# Antibody mutations against a DUF3006 domain-containing protein

The target, a DUF3006 domain-containing protein: MSDIELPDGTYTAVVDNVEDGLATVFFERDDEEVGNAVIEATRLPPDARHADAVLSVTIGDRSIEAASYYPESTANRAAEAQDRFDRLSKRPPSDEDG

The starting antibody Fv, numbered sequentially along each chain: VH: QVQLVQSGAEVKKPGSSVKVSCKASGYPFKRSPIEWVRQAPGQGLEWMGIILPRTGVTDYNQRFKGRVTITADESTSTAYMELSSLRSEDTAVYYCARGLSLTRKALGLWGQGTLVTVSS VL: DIVMTQTPLSLSVTPGQPASISCRSSQSLLKSDGDTLLHWYLQKPGQSPQLLIYEASNRASGVPDRFSGSGSGTDFTLKISRVEAEDVGVYYCMQDLYAPHTFGQGTKLEIK

Backbone model:
Amino acid sequence: MSDIELPDGTYTAVVDNVEDGLATVFFERDDEEVGNAVIEATRLPPDARHADAVLSVTIGDRSIEAASYYPESTANRAAEAQDRFDRLSKRPPSDEDG
Amino acid sequence: QVQLVQSGAEVKKPGSSVKVSCKASGYPFKRSPIEWVRQAPGQGLEWMGIILPRTGVTDYNQRFKGRVTITADESTSTAYMELSSLRSEDTAVYYCARGLSLTRKALGLWGQGTLVTVSS
Amino acid sequence: DIVMTQTPLSLSVTPGQPASISCRSSQSLLKSDGDTLLHWYLQKPGQSPQLLIYEASNRASGVPDRFSGSGSGTDFTLKISRVEAEDVGVYYCMQDLYAPHTFGQGTKLEIK
Repeated sequence: MSDIELPDGTYTAVVDNVEDGLATVFFERDDEEVGNAVIEATRLPPDARHADAVLSVTIGDRSIEAASYYPESTANRAAEAQDRFDRLSKRPPSDEDG
Repeated sequence: QVQLVQSGAEVKKPGSSVKVSCKASGYPFKRSPIEWVRQAPGQGLEWMGIILPRTGVTDYNQRFKGRVTITADESTSTAYMELSSLRSEDTAVYYCARGLSLTRKALGLWGQGTLVTVSS
Repeated sequence: DIVMTQTPLSLSVTPGQPASISCRSSQSLLKSDGDTLLHWYLQKPGQSPQLLIYEASNRASGVPDRFSGSGSGTDFTLKISRVEAEDVGVYYCMQDLYAPHTFGQGTKLEIK
């Protein structure tokens, strides 16, 4: 069980995995990965205790003070990863199209 | 904090294969594509291909004609690039790289590079 | 494949003087949404490439403001307003609008 080494504030949190009652969580702010922690899964809302869950969390005194699960964002994030790959693997139109 | 660390230098004979690893840390590995780029000594940069670790889907530069295979292992947060049927012109530094940020895909995070020397 | 052509291939610059590097693509790099997918990298001696400019004109975090990028369509320019000793290395333009992603041949910058 570790403190969350982040300044007080609100972050987006993404669950990477949940294993043996522990969740690995990555924190994001301003389009950057700003930290991570392994925490007890019971510190997250029940609906967010799974891989890929997206939450808004409030960090205070190096711990989660509040957390809200965002199911629509969770679904959107999976699609965004595939879209990113698809854009990077796009081939040009045929020679007839220029 | 956020970093890509590659396996060490290798010396190979022509006709053999090499497998270079790229271990990611500090970010959610499975959701960000990893790209591979190589650089022959004294030469420019050449894009080899891309993988999305979540699904294992790949796309390759056709220049390599099926000699390159890119894979990922989510459990270890490690991507791999295997180049087969090695030739002397495959002597190069091989880089893995990731996009700059969560939404910016320009390659902003690079591994340290792995020198592969192919000599007879 | 989109061919990226850099000029000059080599520069020798007195410290404090400006430098300019040109990159031309064989096809427009303008994406349908308005973004221009042209990026600039610096590879310092013995190091991995580092991103300087993304999407033609945006400086990456930590890149000094003496670096600027401009251009659109097929013609792009990287400018260094005052060259410093730490700017030595090879500069590459790169496109990722279409796979295979392609780089220019590189422009080697040296201090005179």

All structures and binding effects here are computed estimates that only experiments could confirm.

## Heavy Leu52Ile

Heavy Leu52 lay against the target's helical Ala81, Gln82 and Phe85. As I read the prediction, isoleucine was a large loss for binding against the starting design, the initial reference. No reliable pose emerged, but branching nearer the backbone may have spoiled the fit.

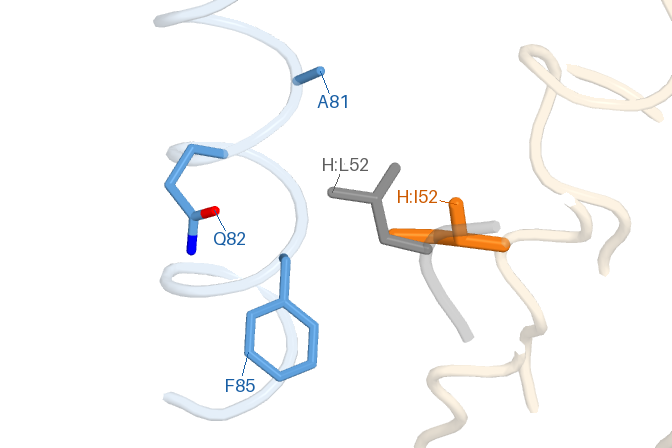
Heavy Leu52Ile, with the old side chain gray, the new one orange, and target Ala81, Gln82 and Phe85 blue. Only one of the repeated predictions is pictured each time, with dashes for its possible hydrogen bonds; only those that persist from model to model count as bonds in the text.

## Heavy Ile50Thr

Heavy Ile50 touched target Phe85 and Leu88. Threonine, modelled into the reference, seemed very unfavorable to binding. The complex was uncertain, though a smaller, polar residue would probably cover this hydrophobic pair poorly.

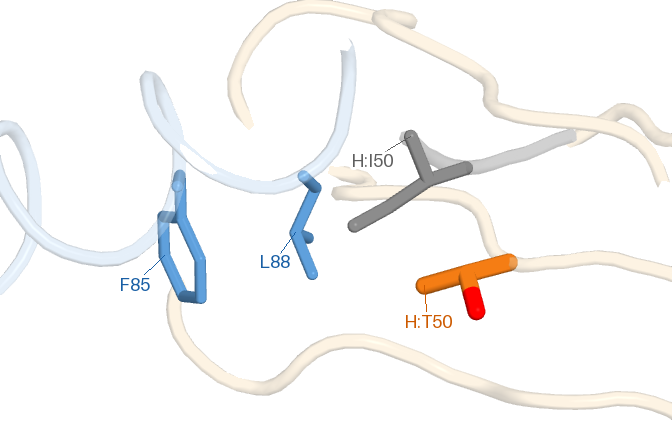
Heavy Ile50Thr beside target Phe85 and Leu88.

## Heavy Ser101Asn

Heavy Ser101 hydrogen-bonded to target Asp31. The asparagine mutant was predicted to bind less strongly than the reference. Without a dependable structure, disruption of that bond remained a guess.

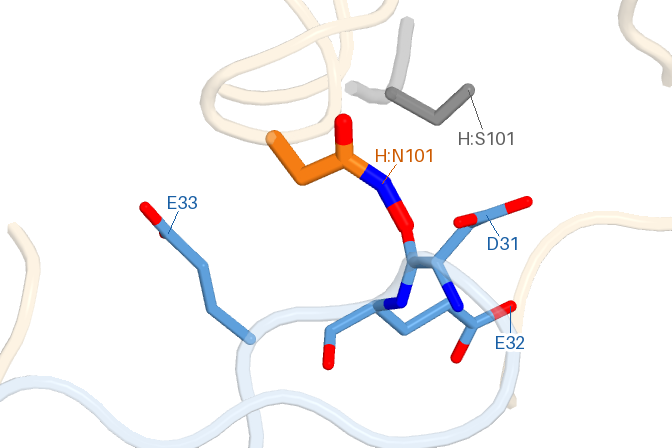
Heavy Ser101Asn near target Asp31, Glu32 and Glu33.

## Heavy Ile51His, Leu102Asn and Lys105Arg

Heavy Ile51 grazed target Phe85, heavy Leu102 met target Glu28, Asp31, Glu33 and Arg84, and heavy Lys105 rested on target Arg87 and Leu88. With all three mutated, predicted affinity worsened. The mutant could not be placed confidently, and no single mutation could be blamed.

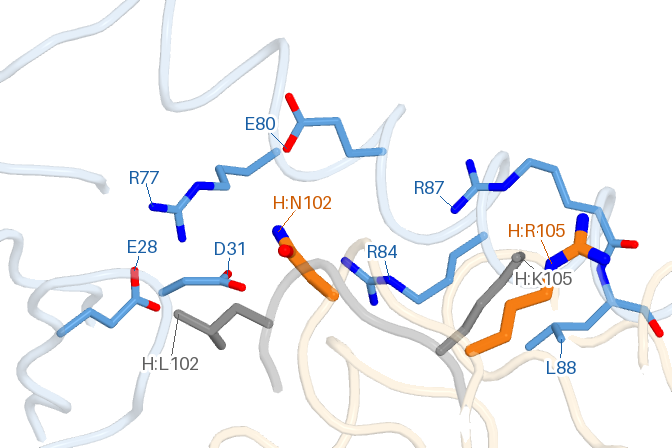
Heavy Leu102Asn and Lys105Arg overlaid on the earlier design's pose, near target Glu28, Asp31, Arg84, Arg87 and Leu88.

## Heavy Val57Gln

Heavy Val57 leaned on target Phe85. Here's what glutamine did: it raised predicted affinity, making this mutant the reference. It kept the Phe85 contact and added a hydrogen bond to target Gln82, plausibly the source of the gain. Elsewhere, heavy Ser101 let go of target Asp31.

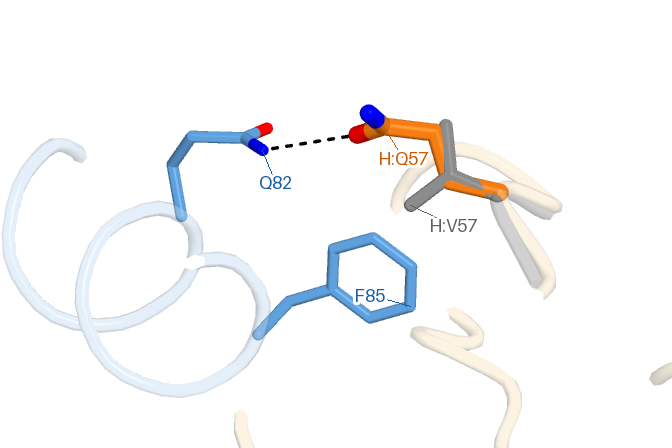
Heavy Val57Gln with target Gln82 and Phe85.

## Heavy Ser101Asn alongside Gln57

Heavy Ser101 now only brushed target Arg84. With asparagine here, binding was expected to be comparable. The new residue also just skimmed Arg84, and perhaps cost nothing because there was no Asp31 bond left to lose. Serine stayed.

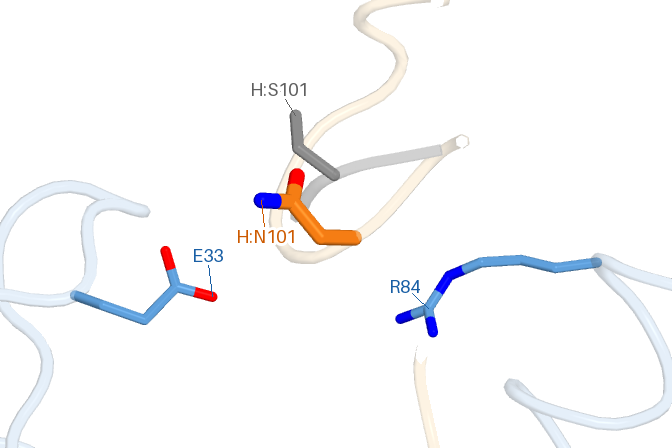
Heavy Ser101Asn near target Glu33 and Arg84.

## Light Tyr98His

Light Tyr98 lay along the target loop from Lys90 to Pro93. The way I saw it, histidine was a predicted loss for binding. It reached only Pro92, suggesting that the smaller ring covered too little of the loop.

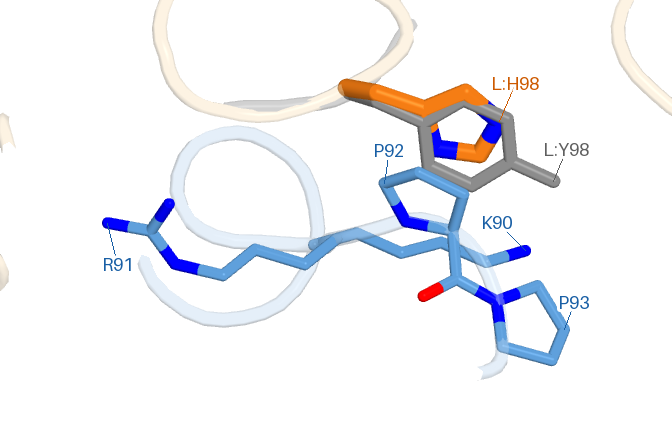
Light Tyr98His beside target Lys90, Arg91, Pro92 and Pro93.

## Heavy Pro33Asn and Leu52Ile, light Glu55Gln

Heavy Pro33 touched target Arg84, Phe85 and Leu88, heavy Leu52 met the same helix, and light Glu55 had no steady partner. Modelled together, the mutations seemed highly unfavorable to binding. No trustworthy pose resulted. Leu52Ile had already hurt alone and may have sufficed.

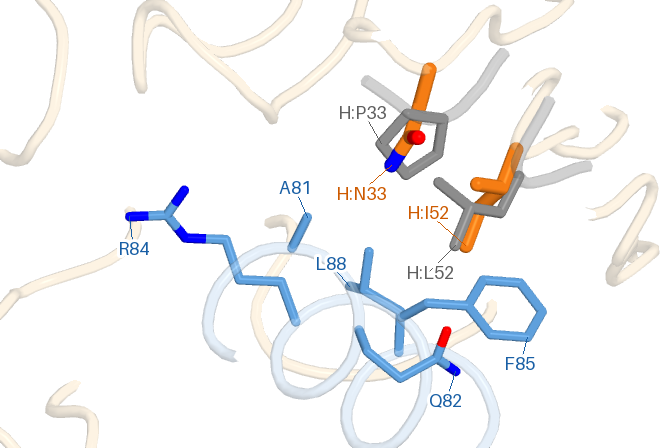
Heavy Pro33Asn and Leu52Ile with target Ala81, Gln82, Arg84, Phe85 and Leu88.

## Light Ala99Tyr

Light Ala99 nestled against target Ser89 and Arg91, sharing a backbone hydrogen bond with Lys90. The tyrosine mutant was predicted to bind far less strongly than the reference. Its placement was unresolved, but a bulky ring could have forced the backbones apart.

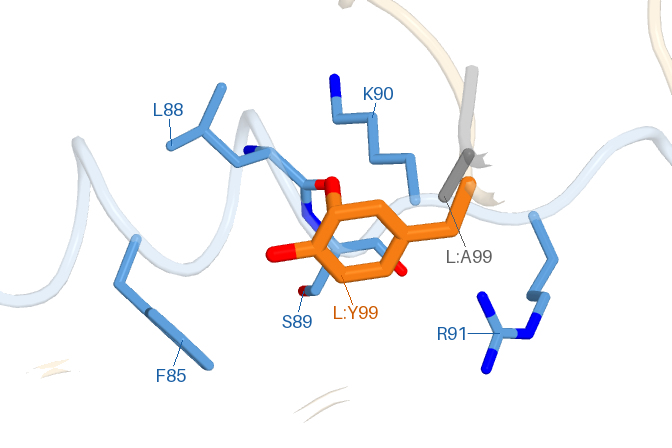
Light Ala99Tyr near target Phe85 and Leu88 through Arg91.

## Heavy Ile50Phe

Phenylalanine replaced heavy Ile50, which sat on target Phe85 and Leu88. Computed affinity worsened sharply. The ring kept both partners and reached target Ser89, but heavy Leu52 lost target Gln82, and heavy Leu100 lost target Arg84 and Arg87. The extra bulk probably disturbed the surrounding fit.

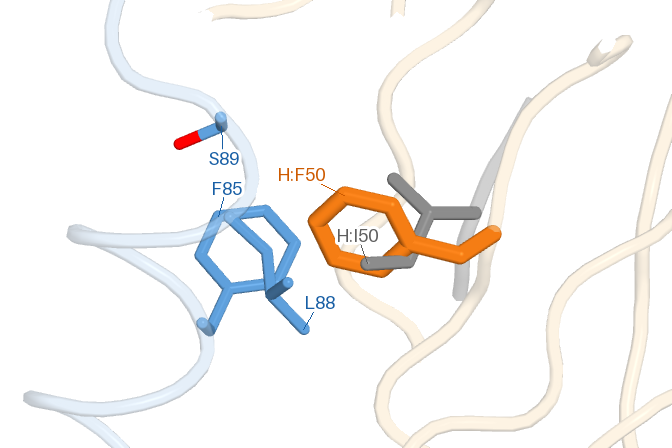
Heavy Ile50Phe with target Phe85, Leu88 and Ser89.

## Light Leu97Ser

Light Leu97 made only glancing contact with target Arg87 and Lys90. Serine left predicted affinity about unchanged and was not kept. It was equally peripheral, which probably explains the tolerance despite some shifted contacts elsewhere.

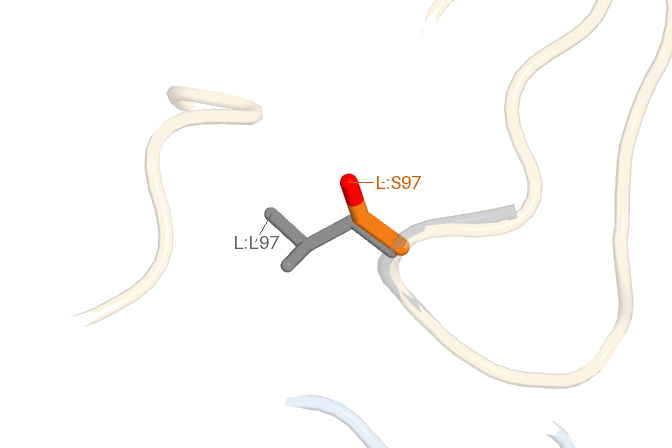
Light Leu97Ser, with no target residue close enough to draw.

## Heavy Arg104Val

Heavy Arg104 had no consistent target contact. With valine there, binding was expected to be better, and this mutant became the reference. Valine only grazed target Asp31 and Arg84, but the backbones of heavy Ser101 and Leu102 gained hydrogen bonds to Arg84. Removing a positive charge near that arginine may have helped the loop settle.

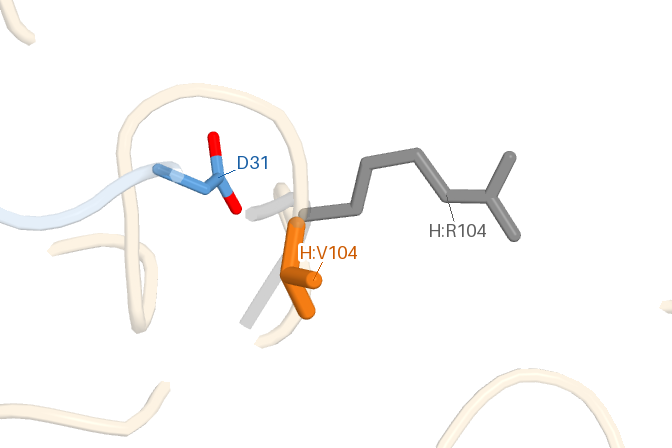
Heavy Arg104Val near target Asp31.

## Heavy Gly99Ile, Val104Thr and Lys105Leu

Heavy Gly99 and Val104 skimmed target Arg84, while heavy Lys105 pressed against it despite their like charges. I read the trio as a predicted loss for binding. Leu105 covered target Arg84, Arg87 and Leu88, but Ile99 touched little and Thr104 nothing steadily. Heavy Tyr27, Arg31 and Pro33 each lost packing, suggesting a wider shift that no one mutation could be blamed for.

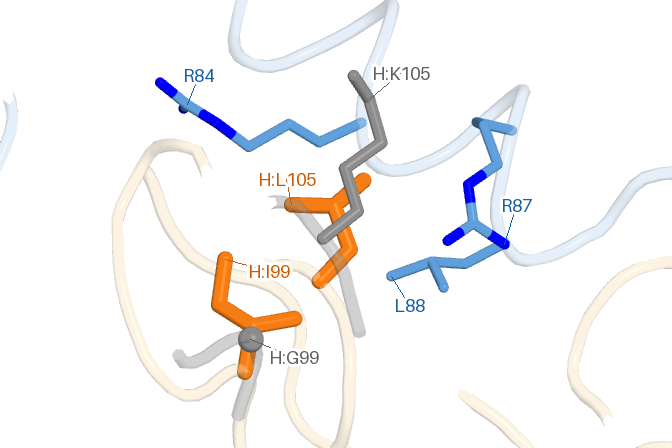
Heavy Lys105Leu and Gly99Ile with target Arg84, Arg87 and Leu88.

## Heavy Glu35Asp

Heavy Glu35 just reached target Leu88. Aspartate, placed in the reference, appeared unfavorable to predicted binding. The shorter side chain lost that touch, and heavy Ser101 lost its backbone bond to target Arg84. These small changes did not clearly explain the result.

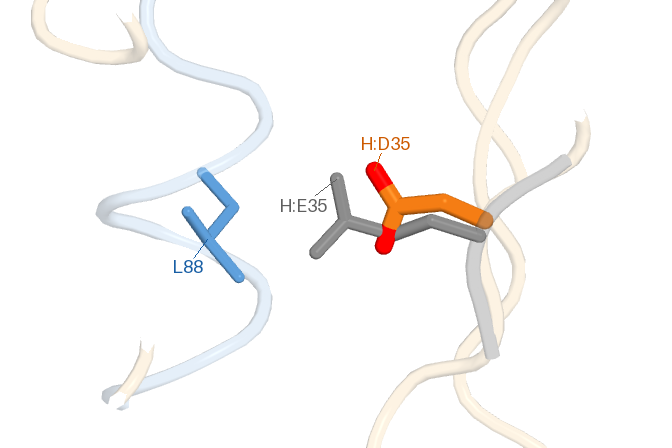
Heavy Glu35Asp near target Leu88.

## Heavy Arg54Leu and Ser101Asn, light Lys31Asp

Heavy Arg54 formed a salt bridge with target Asp52, heavy Ser101 bonded to target Asp31 and Arg84, and light Lys31 sat against the similarly charged target Arg87. The triple mutant was predicted to bind more strongly than the reference and replaced it.

Heavy Leu54 met target Ala78, and heavy Asn101 hydrogen-bonded to target Glu32. Light Asp31 hardly touched target Arg87, but nearby light Asp33 gained a salt bridge to it. Relief of charge repulsion plausibly helped, although the three contributions could not be separated.

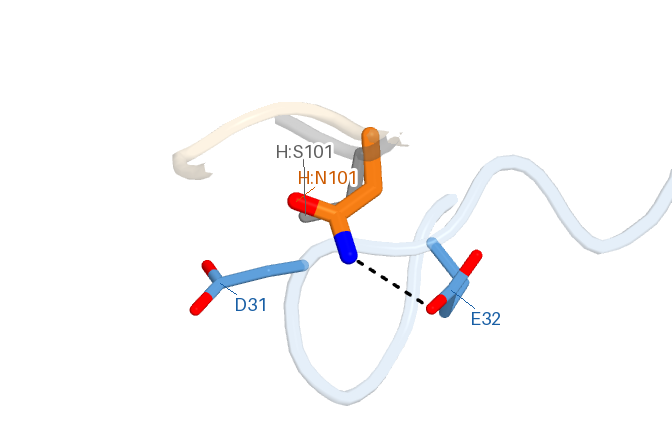
Heavy Ser101Asn with target Asp31 and Glu32.

## Heavy Val104Asp

Aspartate replaced heavy Val104, whose backbone now hydrogen-bonded to target Arg84. Predicted affinity worsened. Asp104 formed a salt bridge with Arg84, but heavy Asn101 lost its bonds to target Glu32 and Arg84. The new charge pair apparently did not repay that disruption.

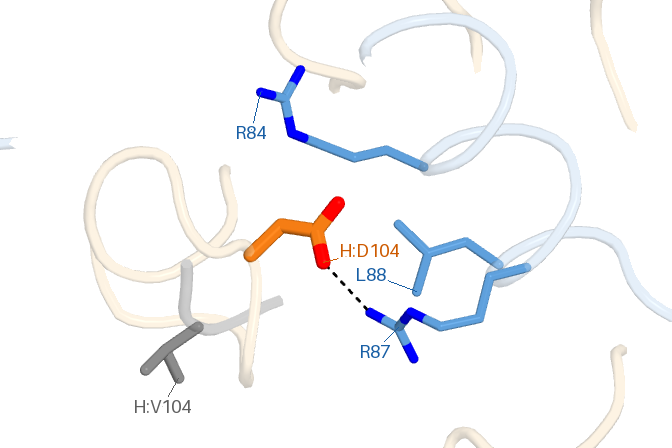
Heavy Val104Asp near target Arg84, Arg87 and Leu88, with the old binder overlaid on the new pose.

## Light Asp96Leu, Tyr98Ala and His101Gly

Light Asp96 and His101 touched target Leu88, the histidine also bonding to its backbone, while light Tyr98 covered target Lys90 through Pro92. Here's what the combination did: it greatly lowered predicted affinity. Leu96 still met Leu88, but Ala98 scarcely reached the target and Gly101 had no steady contact. Losing both rings was the likely cost, though their shares were unclear.

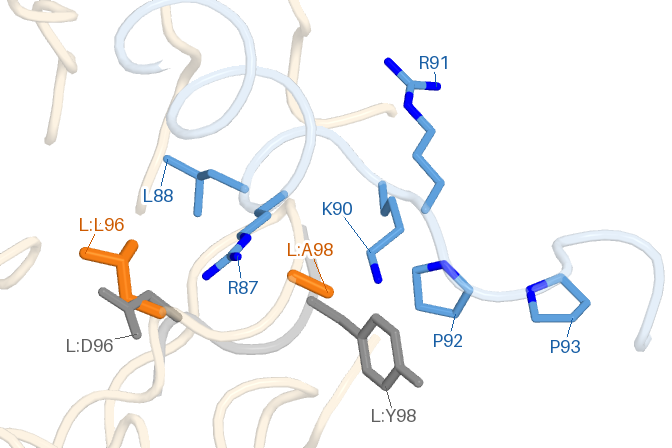
Light Tyr98Ala and Asp96Leu near target Arg87, Leu88 and Lys90 through Pro93.

## Heavy Thr103His

Heavy Thr103 rested against target Asp31. With histidine substituted, binding was expected to be comparable. The ring made the same contact and apparently added nothing, so threonine stayed.

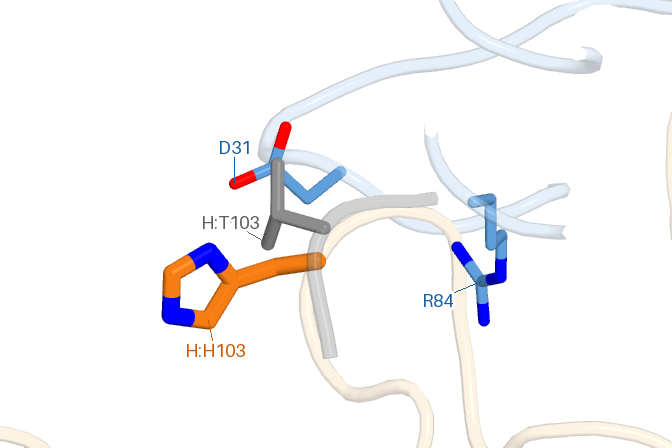
Heavy Thr103His near target Asp31 and Arg84.

## The final design

The best design carried heavy Arg54Leu, Val57Gln, Ser101Asn and Arg104Val, plus light Lys31Asp. It was predicted to bind far better than the start, with moderate confidence in its modelled interface.

Its sequence: VH: QVQLVQSGAEVKKPGSSVKVSCKASGYPFKRSPIEWVRQAPGQGLEWMGIILPLTGQTDYNQRFKGRVTITADESTSTAYMELSSLRSEDTAVYYCARGLNLTVKALGLWGQGTLVTVSS VL: DIVMTQTPLSLSVTPGQPASISCRSSQSLLDSDGDTLLHWYLQKPGQSPQLLIYEASNRASGVPDRFSGSGSGTDFTLKISRVEAEDVGVYYCMQDLYAPHTFGQGTKLEIK

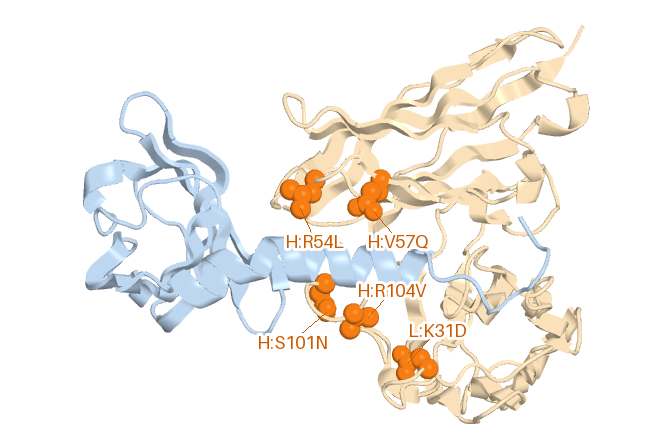
The final complex, with the target pale blue, the binder pale orange and side chains that differ from the start as orange spheres.

## What this target wants from a binder

The predictions favored a close hydrophobic fit around target Phe85 and Leu88, supplied by heavy Pro33, Ile50 and Leu52 with light His101. Shape mattered: threonine or phenylalanine at heavy 50, and even isoleucine at heavy 52, were very costly. Along target Lys90 to Pro92, they favored a broad aromatic at light 98 and a small residue at light 99.

Around that core, they favored glutamine at heavy 57, reaching target Gln82, and glutamate over aspartate at heavy 35. Near target Arg84, neutral valine at heavy 104 beat both arginine and aspartate. Heavy Leu54, heavy Asn101 and light Asp31 were favored only as a set. The predictions argued against crowding or hollowing out the core, and against adding a salt bridge at the expense of neighboring hydrogen bonds.